Designing a nanobody against bacterial DinB

An exposed protein strand poses two chemical problems at once: its backbone offers hydrogen bonds that demand precise alignment, while its hydrophobic side chains need a closely fitting cover. Such a strand, with neighbouring helices and loops, formed the site on the bacterial damage-inducible protein DinB. Nothing here was measured in the laboratory; both the structures and the effects on binding were predicted by computer.

Target sequence: MSDPAIPLEEFDQEMDSTRRLLERVPSEKGPWKPHEKSFPLGHLAQLVSWMPGWIASTLRETELDFEKTDVEYSFEPTETLLEIMEKGARESRRALQEVTGQELDVEWTLRSGDFVMYSAPRRVAARGHLNHLIHHRGQLTVYLRLLDVPLPPIYGPTADER

Starting nanobody: EVQLVESGGGLVQPGGSLRLSCAASGRWDEFNIFGWFRQAPGKGRELVASINMVRDPTYYPDSVEGRFTISRDNAKRMVYLQMNSLRAEDTAVYYCAALQLVFGSSIEAYWGQGTQVTVSS

Co-folded model of the target and the binder:
């Protein structure tokens, strides 16, 4: 019997930490960048808001084809980013509850038309999406620090909060 | 500007081997994924190998798994395709391709001009 891709307790804890950080994003500063080659704050926050839902998509679809999507970055209010994040988290939580071990062994593919960019069993891909979220969430804490926004605890206290 | 130039194609007997090379100029450090594709006459273009430039995960379709190996040399800005146990159905023009993933949804693909591989008795 295969272990779950992401234990629900871990998922819930990571979503709670993500929510606490996203709610601090000063969306009026969306266009700000720490460097000319960096994402604007608003686009990084938007990416973080989208990523919880990628787990559901991976568990319910067999592929994502960038040539069939029309995702564009935009500058959205923090309230909107939270709504997106919460919706994706609910969908992914349900998918994690419902998925079987056999379904977790199904191959998932990221492609751009004919070009396969990544392919792995769903259990690996779904874990990868959570890891990616955590990575970008870490970037977001640095952005907020540079803008003098107080940071909530993530895995422990910050200089601002215990 | 980006240029991808394939070499190493030719005529080979069934069961033989060939090594294709792809020389990349311009923007090597910006490419996220390289791939080899092939197109036989009258058929669609088919991916036969890809390599992610971060940590080197590779992908092969079932038709070539175990026979083809993609690799890279960053210092020489080269990508290779080692083709072993060649069969007549491997006869095709082989193309090197690269993808640049820009933050977000922008994806740009770059293609070489191709090199002919013929597997014939």
């Amino acid at each position: 019997m295969s272990d779950p891709a992401i234990p629900l307790e871990e998922f819930d804890q990571e979503m709670d930490s993500t929510r606490r950080l996203l709610e601090r994003v000063p969306s009026e500063k969306g266009p700000w960048k720490p460097h000319e080659k960096s994402f604007p704050l608003g686009h990084l926050a938007q990416l973080v808001s989208w990523m919880p839902g990628w787990i559901a998509s991976t568990l319910r679809e067999t592929e994502l084809d960038f040539e069939k999507t029309d995702v564009e970055y935009s500058f959205e209010p923090t309230e909107t980013l939270l709504e997106i994040m919460e919706k994706g988290a609910r969908e992914s939580r349900r998918a994690l509850q419902e998925v079987t071990g056999q379904e977790l062994d199904v191959e998932w593919t990221l492609r751009s038309g004919d070009f396969v960019m990544y392919s792995a069993p769903r259990r690996v891909a779904a874990r990868g999406h959570l890891n990616h979220l955590i990575h970008h969430r870490g970037q977001l804490t640095v952005y907020l620090r540079l803008l003098d926004v107080p940071l909530p605890p993530i895995y422990g206290p910050t200089a601002d909060e215990r | 500007e980006v240029q991808l130039v394939e070499s190493g194609g030719g005529l080979v007997q069934p069961g033989g081997s060939l090594r294709l090379s792809c020389a990349a100029s311009g923007r090597w450090d910006e490419f996220n994924i390289f791939g080899w594709f092939r197109q036989a006459p009258g058929k669609g273009r088919e991916l036969v190998a890809s390599i992610n430039m971060v940590r080197d995960p590779t992908y092969y379709p079932d038709s070539v798994e175990g026979r083809f190996t993609i690799s890279r040399d960053n210092a020489k800005r080269m990508v290779y395709l080692q083709m072993n146990s060649l069969r007549a159905e491997d006869t095709a023009v082989y193309y090197c391709a690269a993808l640049q993933l820009v933050f977000g949804s922008s994806i740009e693909a770059y293609w070489g001009q191709g090199t002919q591989v013929t597997v014939s008795s």

Residues are numbered sequentially along each chain, not by an antibody scheme. Initially, binder I33, F37, A97 and L99 surrounded target F115, and binder S50 hydrogen-bonded to the backbone of target V116. CDR3 also reached target M117, F39 and F66. Each design was made from and compared with the incumbent, the best sequence so far, and every substitution was in the binder.

1. A97M lengthened a small CDR3 side chain that rested against target F115. The design ranked far worse than the starting nanobody, which remained the incumbent. No reliable arrangement of the complex emerged, probably because the space beside the phenylalanine ring could hold a methyl group but not a methionine.

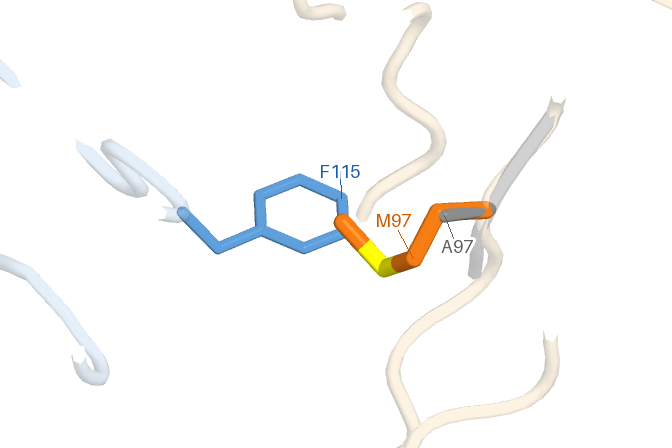
A97M beside target F115, with the old side chain gray, the new one orange and the target blue. Only one of the repeated predictions is pictured each time, with dashes for its possible hydrogen bonds; the text counts only contacts that most of the models share.

2. I33V removed one carbon from a CDR1 residue that touched target F115 and M117. This was predicted to boost binding, and the design became the incumbent. Valine kept both contacts, and binder N52 gained a hydrogen bond to the backbone of target M117. The smaller hydrophobic side chain may have let CDR2 settle closer to the strand.

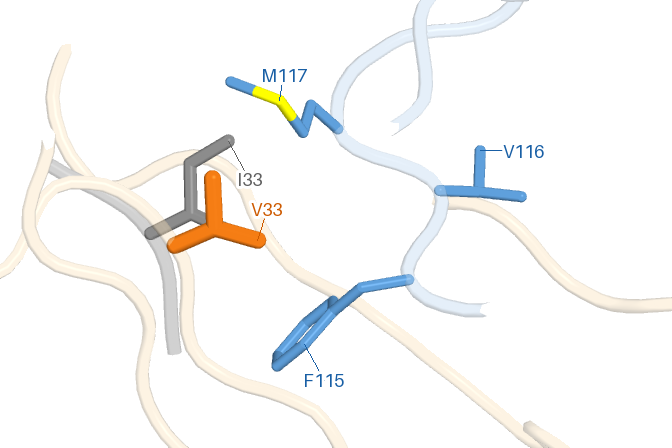
I33V with target F115, V116 and M117.

3. L99G stripped the side chain from a CDR3 leucine that also lay against target F115 and M117. Predicted binding diminished sharply, and the leucine stayed. The nanobody could no longer be placed with confidence, plausibly because glycine both removed hydrophobic cover and loosened the base of the loop.

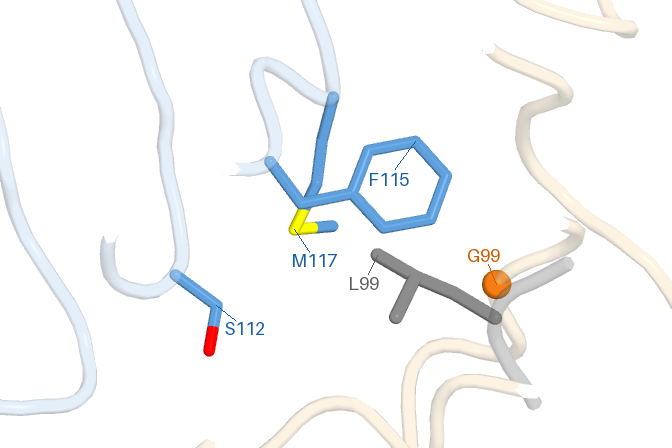
L99G with target S112, F115 and M117.

4. G35W put the largest side chain at a CDR1 position that only grazed target F115. The design was predicted to bind far worse and was discarded. It had no dependable binding mode. The glycine's slight contact probably did not signal spare room, at least not enough for an indole ring.

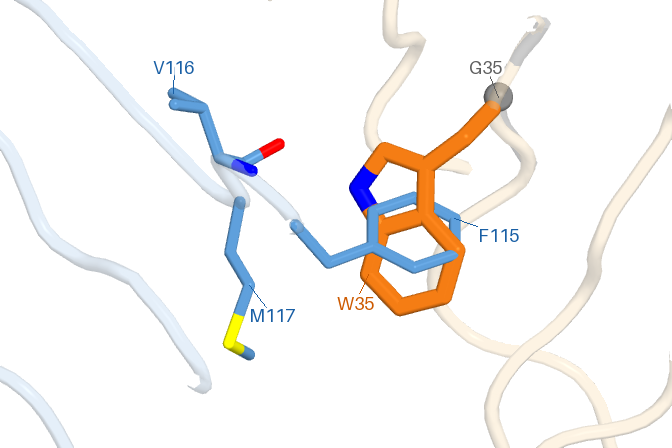
G35W near target F115, V116 and M117.

5. F103W enlarged the CDR3 aromatic residue that leaned on target F39. The ranking hardly moved, and the incumbent was kept. Tryptophan met the same loop residue and found no new partner, which suggested that the extra ring surface had little to offer here.

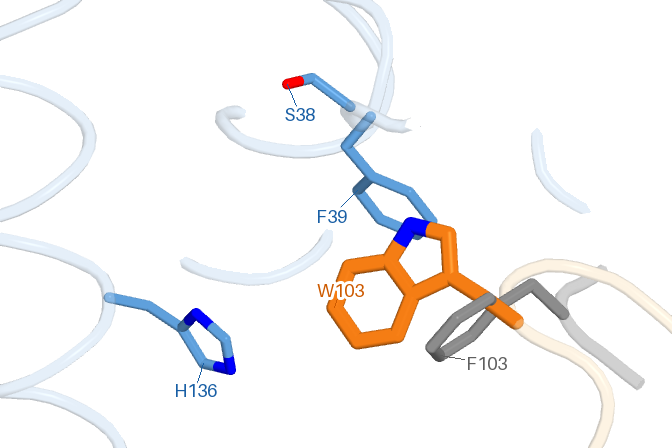
F103W with target S38, F39 and H136.

6. Y59Q in CDR2 came together with L101Y and F103L in CDR3. The tyrosine had touched target V116 and S119, the leucine target M117, and the phenylalanine target F39. The combination ranked far worse and was dropped. No convincing complex was obtained. Lost aromatic surface or crowding by the new tyrosine could have contributed, but no single substitution could be blamed.

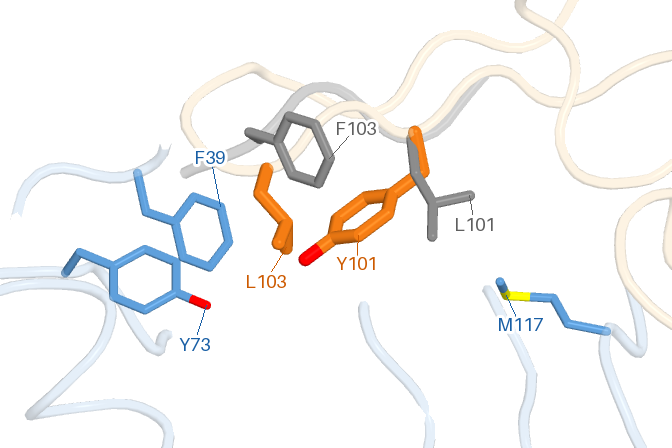
F103L and L101Y with target F39, Y73 and M117.

7. P57T in CDR2 was combined with F103G and S105I in CDR3. The proline had rested on target Y118 and the phenylalanine on target F39, while the serine had no consistent partner. This design was predicted to bind far better, and all three substitutions passed into the incumbent. Binder I105 now nestled against target W50, V71, E72 and Y73, while G103 traded its former contact for a backbone hydrogen bond to target Y73. Binder T57 only brushed target Y118, which binder R55 now contacted. Binder L101 shifted from target M117 to F66, binder S50 picked up target F115, and binder Y59 lost target S119. Glycine may have let the loop bend so that isoleucine could cover an aromatic patch, although the individual contributions were not separated.

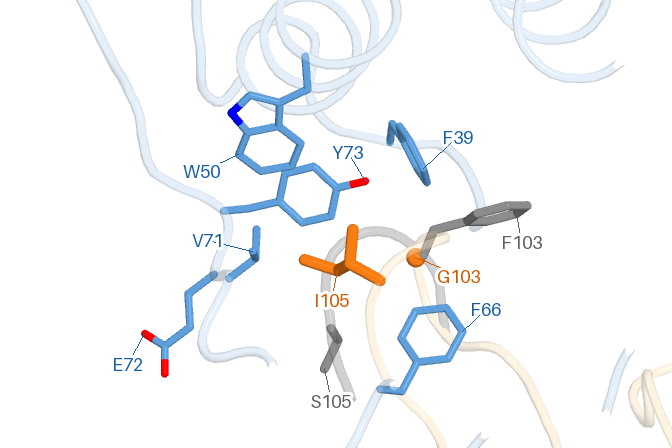
S105I and F103G with target F39, W50, F66, V71, E72 and Y73.

8. L99I moved the branch point of the CDR3 side chain covering target F115 and M117. Predicted binding was essentially unchanged, so leucine was retained. Isoleucine held both contacts, though binder L47 and S50 slipped off target F115. Set beside the glycine result, this suggested that hydrophobic bulk mattered more than exact shape.

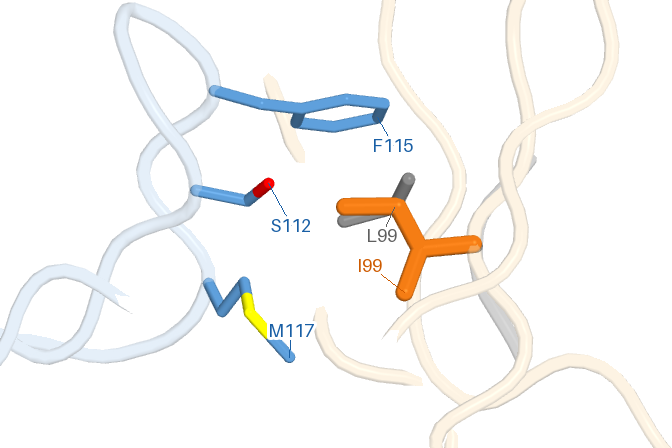
L99I with target S112, F115 and M117.

9. G35D, S50N and I105Y altered all three CDRs. The glycine had skimmed target F115, the serine had touched that ring and bonded to the backbone of target V116, and the isoleucine had covered target W50, V71, E72 and Y73. Together they were predicted to diminish binding greatly, and none was kept. The nanobody's position became uncertain. A buried charge, a disturbed hydrogen bond and an oversized ring were all plausible causes that this design could not distinguish.

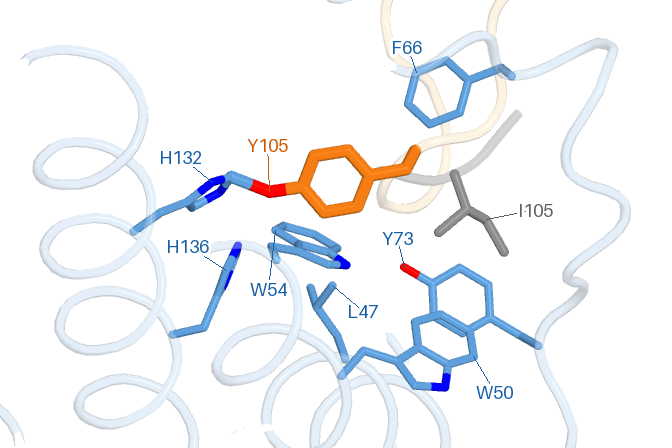
I105Y with target L47, W50, W54, F66, Y73, H132 and H136.

10. S106G removed a CDR3 side chain in only glancing contact with target F66. The design ranked worse, and serine stayed. Glycine made no lasting contact, and binder S50 lost its packing against target F115. These small changes did not clearly explain the result; added flexibility next to binder I105 was one possibility.

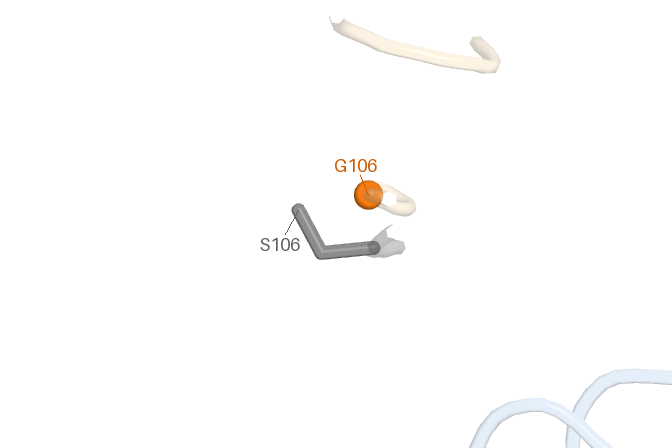
Close-up of the binder substitution S106G.

11. G103L restored a side chain to the CDR3 residue whose backbone bonded to target Y73. The variant was predicted to bind worse and was set aside. Yet leucine preserved the hydrogen bond and added packing against target F39 and Y73, so the contacts alone did not account for the loss. Perhaps this loop conformation was easier for glycine to adopt.

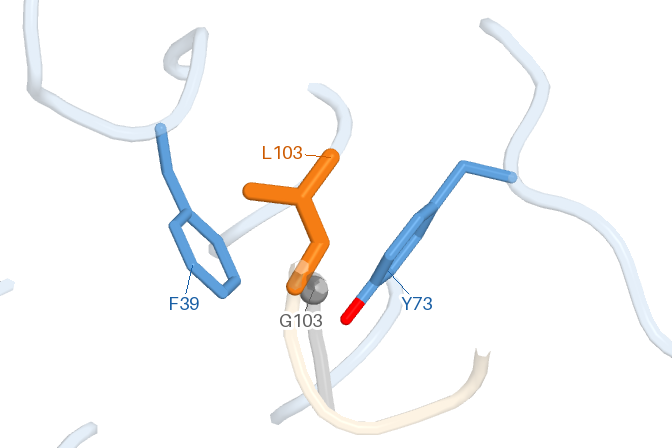
G103L with target F39 and Y73.

12. Y59H placed a smaller, more polar ring at the CDR2 position lying against target V116. It ranked about level with the incumbent, which stood. Histidine maintained that contact, while binder L47 lost touch with target F115. Either ring apparently gave the valine enough surface, with no evident need for the tyrosine hydroxyl.

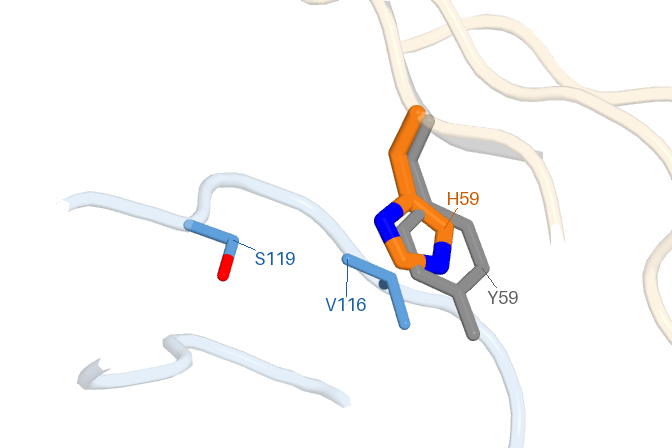
Y59H with target V116 and S119.

13. V33R brought a long, positively charged side chain into CDR1, where valine met target F115 and M117. Predicted binding was far worse, so valine remained. No trustworthy complex formed in the model. Arginine was probably too large and too costly to strip of water in a hydrophobic spot where even isoleucine had ranked below valine.

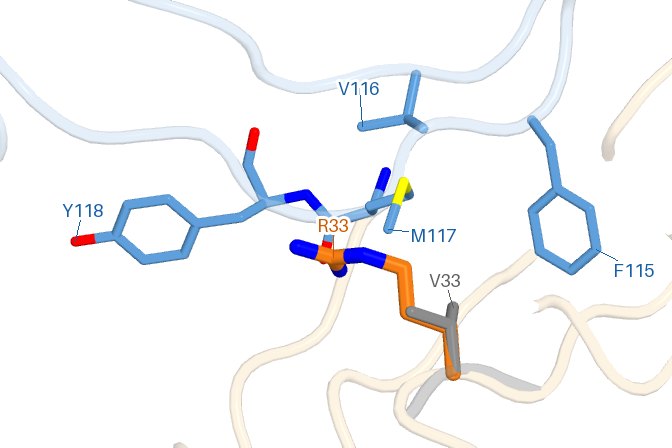
V33R with target F115, V116, M117 and Y118.

14. G104E added an acidic side chain at a CDR3 position that had scarcely reached target F66. The substitution was predicted to boost binding and was carried forward. Glutamate lay against target L47 and H136 and hydrogen-bonded to target H132, all on helices. It probably suited the site because its methylene groups could pack while its carboxylate accepted a hydrogen bond from histidine.

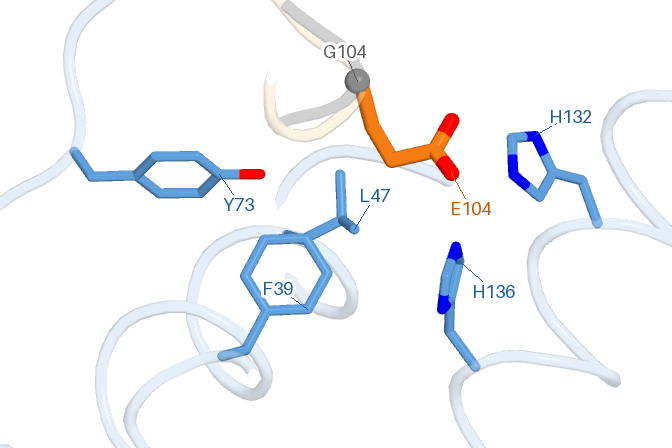
G104E with target F39, L47, Y73, H132 and H136.

15. L99I was tried on the new incumbent, whose leucine still touched target F115 and M117. Again the ranking was about the same, and leucine was kept. Isoleucine covered the same two residues, supporting the inference that the isomers were nearly interchangeable here.

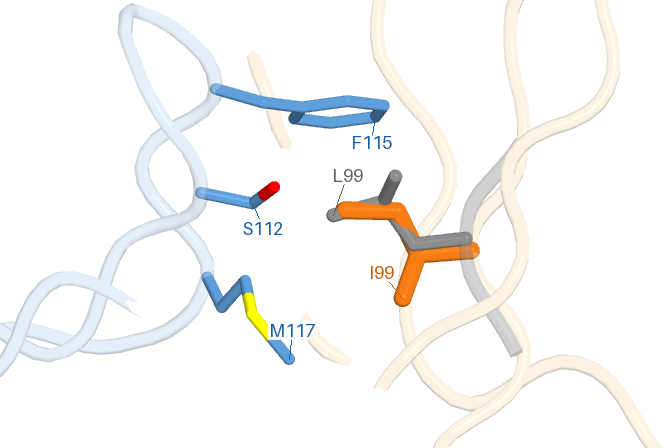
L99I beside target S112, F115 and M117.

16. A109L enlarged a CDR3 residue that had no persistent contact with the target. It made no appreciable difference to predicted binding and was not adopted. Leucine did reach target F115, but that ring was already well surrounded, so another neighbour may have added little.

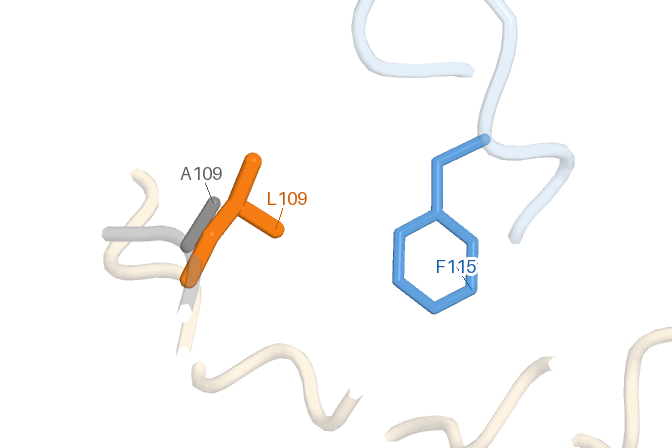
A109L with target F115.

The best design overall was design 14, which carried I33V, P57T, F103G, G104E and S105I. It ranked far better than the starting nanobody, and its interface was predicted with confidence.

Final sequence: EVQLVESGGGLVQPGGSLRLSCAASGRWDEFNVFGWFRQAPGKGRELVASINMVRDTTYYPDSVEGRFTISRDNAKRMVYLQMNSLRAEDTAVYYCAALQLVGEISIEAYWGQGTQVTVSS

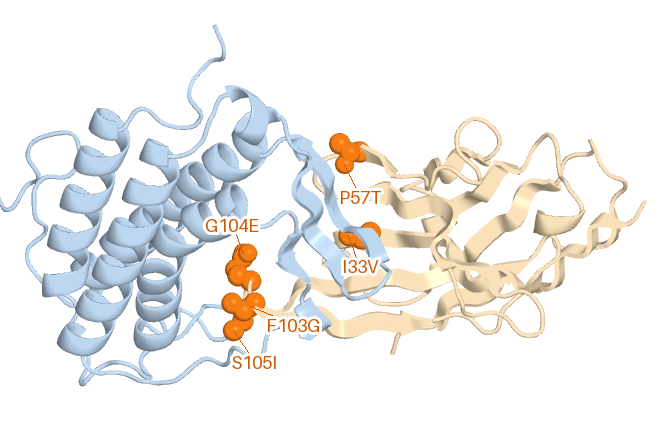
The final complex, with the target pale blue, the binder pale orange and the side chains that differ from the start as orange spheres.

Taken together, the predictions favored a snug hydrophobic cover over target F115 and M117: valine at binder position 33, leucine or isoleucine at 99, and small residues at 35 and 97, supported by binder F37, L47 and I107. Alongside it, binder S50 and N52 hydrogen-bonded to the strand's backbone, binder R55 engaged target Y118, and either tyrosine or histidine at binder position 59 covered target V116.

Further along CDR3, they favored glycine at 103 with its backbone bonded to target Y73, glutamate at 104 reaching the target histidines, and serine over glycine at 106. Binder I105 lay against target W50 and Y73, though its benefit was never isolated. They disfavored bulk at binder positions 35 and 97, a long charged residue at 33, and loss of the side chain at 99. Extra contacts alone, as with leucine at 103 or 109, did not improve predicted binding.